The target was the PTS glucose/sucrose transporter subunit IIB from Streptomycetaceae.

Target sequence: MASKAEKIVAGLGGLDNIEEVEGCITRLRTEVVDPSLVDEAALKAAGAHGVVKMGTAIQVVIGTDADPIAAEIEDLM

Starting nanobody, numbered sequentially along the chain: QLQLVESGGGLVQAGGSMRLSCAASRNTETYIVGWHRQAPGKQRELVAKILGSYARYADSVKGRFTISRDNTKNTVYLQMNSLKVEDTAVYYCAAISHFRGEHYWGQGTQVTVSS

Every structure and every effect on binding described here came from computation, and none was measured in an experiment.

The first candidate carried Y54K in CDR2 and was predicted to grip the target far less tightly than the starting design, which served as the reference. The tyrosine had lain against target E6, V9, L15 and L76, whereas the lysine form could not be placed reliably. A charged, flexible side chain was probably a poor substitute for a ring on this largely nonpolar patch.

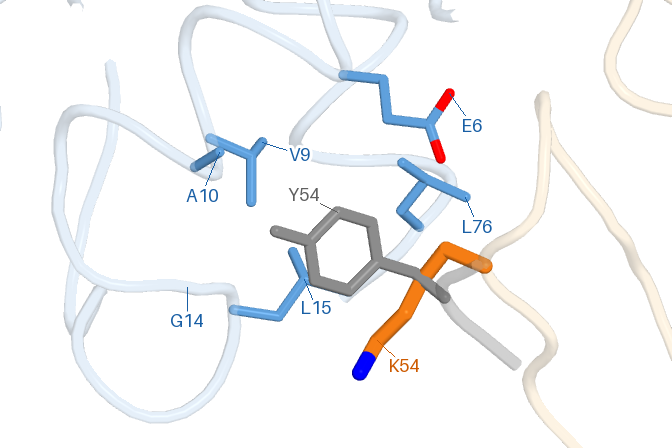
Binder change Y54K, with the old side chain in gray, the new one in orange, and target residues including E6, V9, L15 and L76 in blue. Throughout, dashed lines are the polar contacts of just the one model drawn; the text counts only contacts that most of the models share.

After I32K in CDR1, the binder was expected to bind much more loosely. The isoleucine had rested against target E72 and D75. Although a lysine might have paired with these acids, no dependable complex emerged, suggesting that the position needed compact nonpolar packing more than a positive charge.

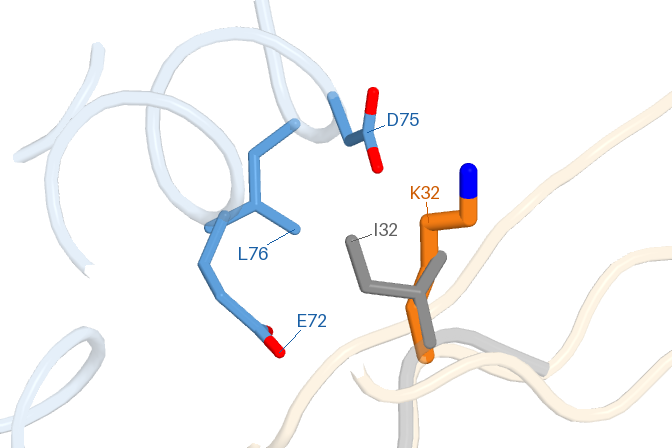
Binder change I32K beside target E72, D75 and L76.

With K49F/G52I/H98S, predicted affinity fell sharply, and the binding geometry became uncertain. In the reference, CDR2 residue K49 formed a salt bridge with target D75, hydrogen-bonded to its backbone and leaned on L76, while binder G52 grazed target E6. H98 in CDR3 lay along target A71, E72 and D75, hydrogen-bonding to D75 and, through backbone, to E72. Losing the bonds around D75 was a plausible cause, but the changes were not separated.

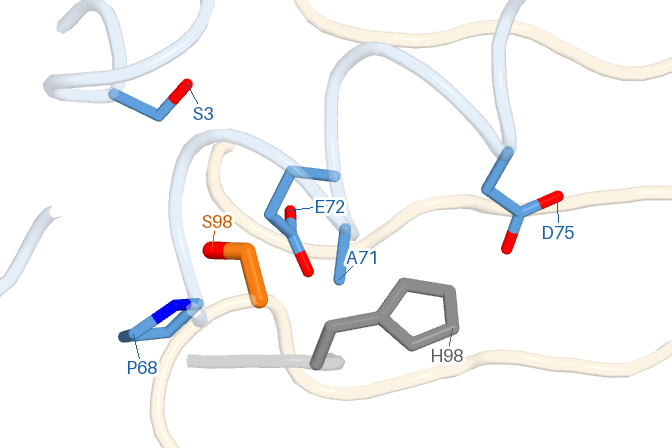
Binder change H98S, laid onto the reference pose, near target A71, E72 and D75.

The computed effect of I96E in CDR3 was reduced target engagement relative to the reference. The isoleucine had only brushed target D75, and the glutamate put a negative charge close to that acid. Repulsion probably outweighed a new contact between binder Y54 and target G14.

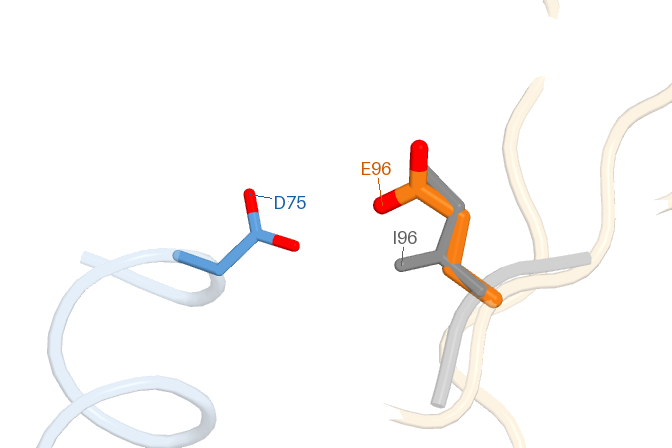
Binder change I96E next to target D75.

The E29Y/Y54W form was modelled as holding the target far less tightly, with no trustworthy placement. Binder E29 in CDR1 had touched target M1 and hydrogen-bonded to its backbone. Tyrosine may have broken that bond, or tryptophan may have been too large for the site that binder Y54 occupied.

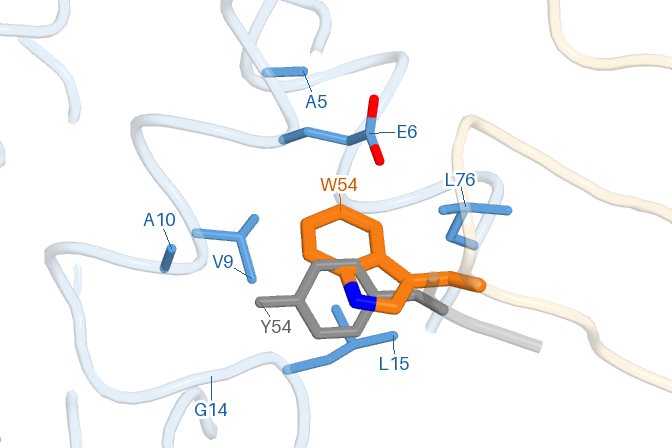
Binder change Y54W among target E6, V9, L15 and L76.

After E29Y/S97N/H98N, much looser binding was predicted, and the complex was poorly defined. Binder S97 in CDR3 had scarcely reached target E72, so the more obvious risks were to the bond from binder E29 to target M1 and the fit of binder H98 against the helix. Asparagine can form hydrogen bonds but lacks histidine's flat ring, which may have mattered.

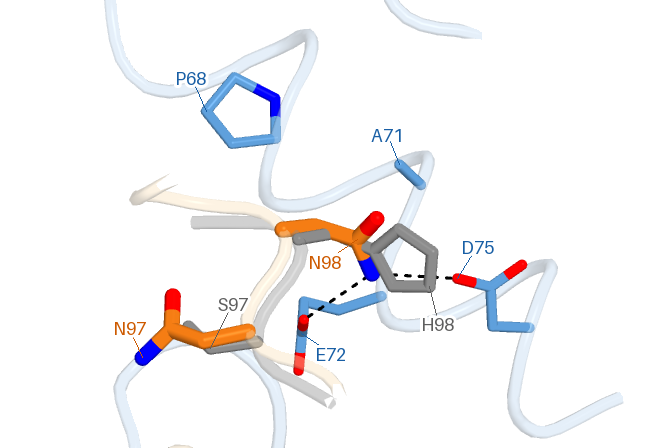
Binder changes H98N and S97N facing target P68, A71, E72 and D75.

With K49V/S53I/H98W, computed affinity dropped steeply, and no convincing bound arrangement was found. Valine could not replace the salt bridge from binder K49 to target D75, and tryptophan may have crowded the histidine's site. S53 in CDR2 had made a backbone hydrogen bond to target E6, and its share in the loss was unknown.

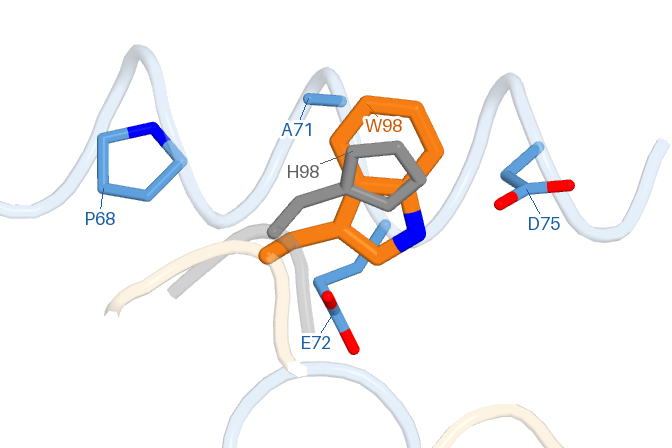
Binder change H98W, superimposed on the reference pose, with target P68, A71, E72 and D75.

K49G/Y54V left predicted engagement far below that of the reference. These changes removed both the charge that paired with target D75 and the ring that covered target V9 and L15. Either loss could have explained why the binder no longer settled into a clear position.

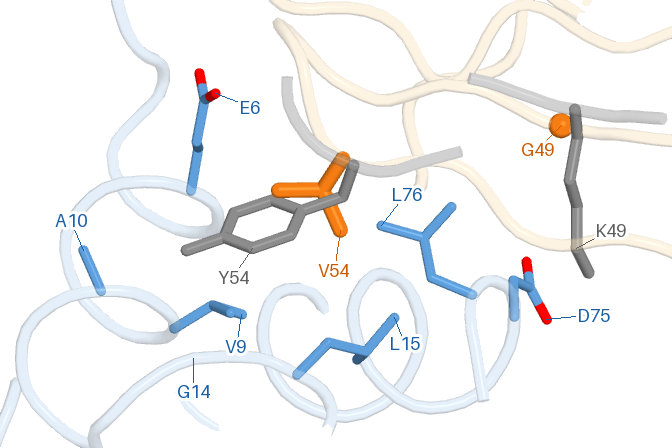
Binder changes Y54V and K49G with target V9, L15, D75 and L76.

The L51I form was predicted to grip the target much less tightly. This CDR2 leucine had nestled against target L76, and its isomer gave no reliable complex. Branching closer to the backbone may have disturbed the fit, but the contacts did not explain so large an effect.

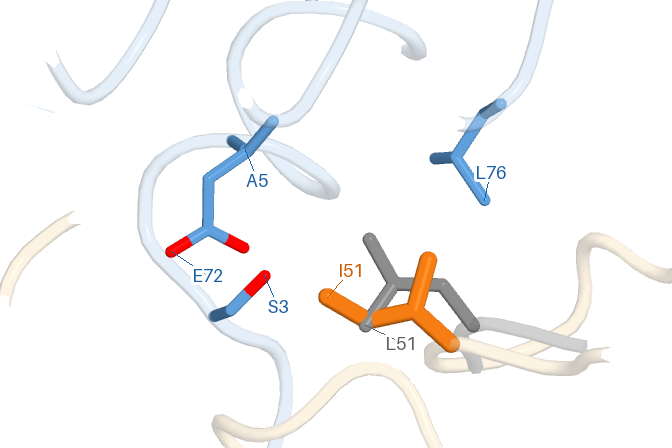
Binder change L51I near target S3, A5, E72 and L76.

After Y54F/H98S/F99L, the binder was expected to bind more loosely, and its placement was doubtful. It lost the hydroxyl of Y54, the imidazole of H98 and the ring of CDR3 residue F99, which had met target D65 and P68. No single change could be blamed, and the starting design remained the reference.

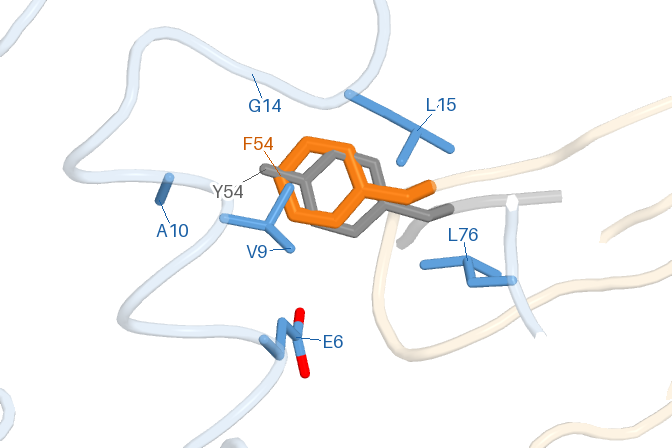
Binder change Y54F beside target E6, V9, L15 and L76.

With I96K, the predicted affinity for the target rose. Where isoleucine had made only glancing contact with target D75, lysine formed a salt bridge, and binder Y54 also gained contact with target G14. That extra contact had appeared with the unfavorable I96E too, so complementary charge was the likelier explanation. This candidate became the reference.

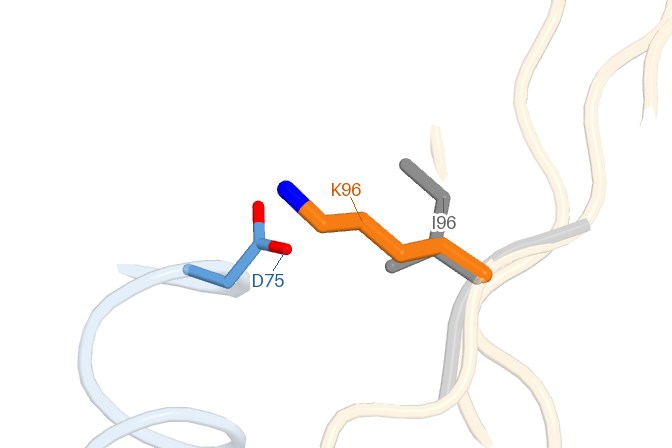
Binder change I96K next to target D75.

F99W reduced modelled engagement relative to the new reference. There, the phenylalanine spanned target D65, P68 and I69, whereas tryptophan kept only P68. The larger ring possibly fitted less well at the start of this target helix, and the change was not kept.

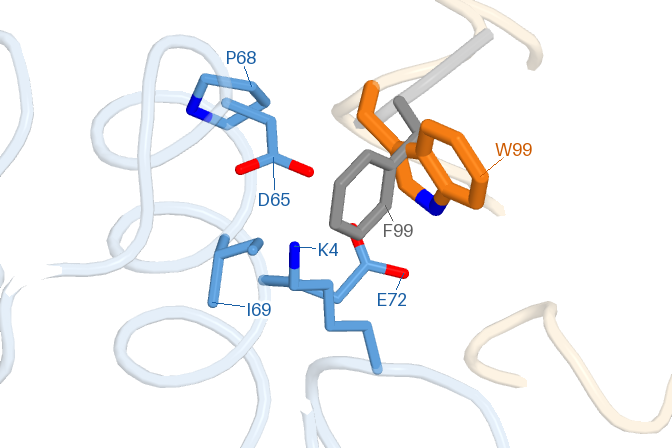
Binder change F99W near target D65, P68 and I69.

The E29D/S53I/F99V form was predicted to grip the target more tightly and became the reference. Binder D29 preserved the packing and hydrogen bond with target M1. Binder I53 kept the backbone hydrogen bond to target E6 but lost a further one that serine had made in the I96K design, and binder V99 touched only target P68. These contacts did not account for the gain, which could not be assigned to any one change. They also cautioned against blaming the F99W result on lost contacts alone.

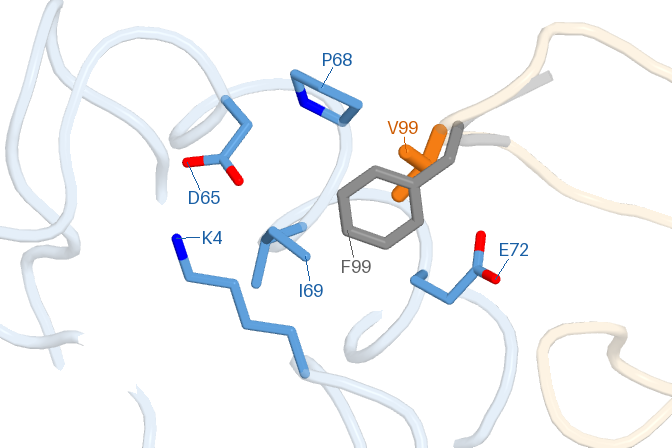
Binder change F99V near target D65, P68 and I69.

After L51I/R56L/V99M, computed binding was far looser, with no well-defined complex. Binder R56 in CDR2 had lain against target L15 and formed a salt bridge with D16, which leucine could not make. The packing of binder L51 and V99 against target L76 and P68, respectively, was also at stake. L51I had been very damaging alone and may have sufficed here, leaving the cost of the other changes unknown.

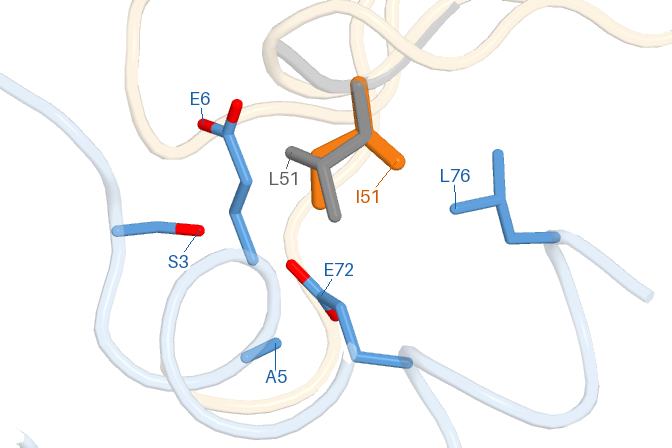
Binder change L51I, overlaid on the reference pose, with target A5, E6, E72 and L76.

With T30D/I53K, predicted affinity rose, and both changes were carried forward. T30 in CDR1 had sat against target S3, while aspartate only skimmed target S3 and E72. Binder K53 retained the backbone hydrogen bond to target E6, and binder Y54 lost its contact with target L76. Lysine may have suited the acidic surroundings of E6, but no salt bridge appeared, and the contacts left the improvement unexplained.

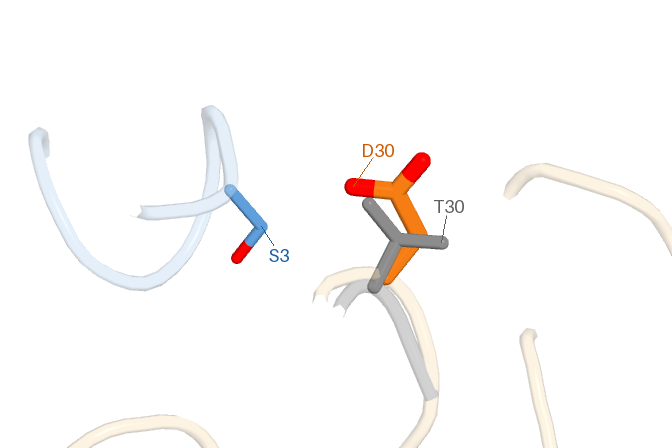
Binder change T30D beside target S3.

The predicted effect of D29E/G52L/H98A was greatly reduced engagement, and the binder could not be positioned with any certainty. Glutamate at binder position 29 had bonded to target M1 in the starting design, making it the less likely cause. More plausibly, alanine gave up the histidine's hold on target A71, E72 and D75, or leucine crowded the space by target E6 where glycine had been. The reference was unchanged.

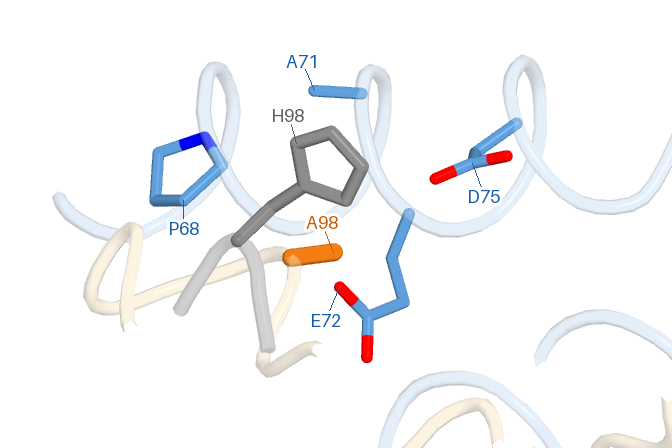
Binder change H98A, placed on the reference pose, facing target P68, A71, E72 and D75.

The best design overall carried E29D/T30D/S53K/I96K/F99V. It was predicted to bind far better than the starting nanobody, and its interface was modelled with confidence.

Final sequence: QLQLVESGGGLVQAGGSMRLSCAASRNTDDYIVGWHRQAPGKQRELVAKILGKYARYADSVKGRFTISRDNTKNTVYLQMNSLKVEDTAVYYCAAKSHVRGEHYWGQGTQVTVSS

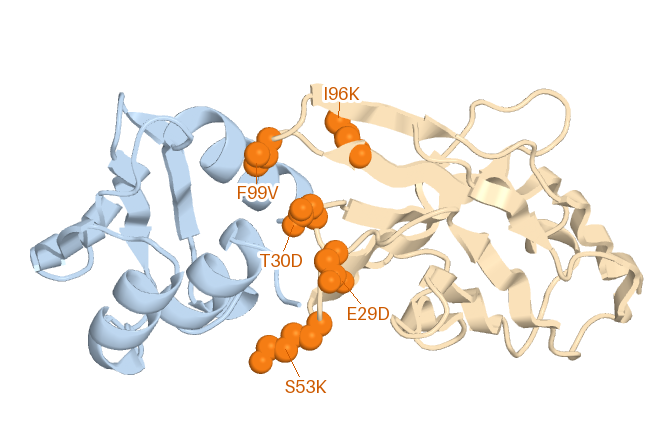
The whole final complex, with the target in pale blue, the binder in pale orange and the side chains that differ from the start as orange spheres.

Taken together, the predictions favored a binder that met target D75 with lysines at 49 and 96 and laid H98 along target A71, E72 and D75. Of these positions, only 96 was varied alone, and there a positive charge helped while a negative one hurt. They also favored closely fitted packing, with binder I32 against target E72, D75 and L76, binder L51 against target L76, and the ring of binder Y54 over target E6, V9, G14 and L15.

Around that core, the best design kept an acid at 29 for the backbone of target M1, glycine at 52, and arginine at 56 for target D16. Binder positions 30, 53 and 99 accepted aspartate, lysine and valine, although those gains came only in combinations. The changes to avoid, by these predictions, were an acid at 96, lysine at 32 or 54, isoleucine at 51, tryptophan at 99, and combinations that removed K49, Y54 or H98 from the binder.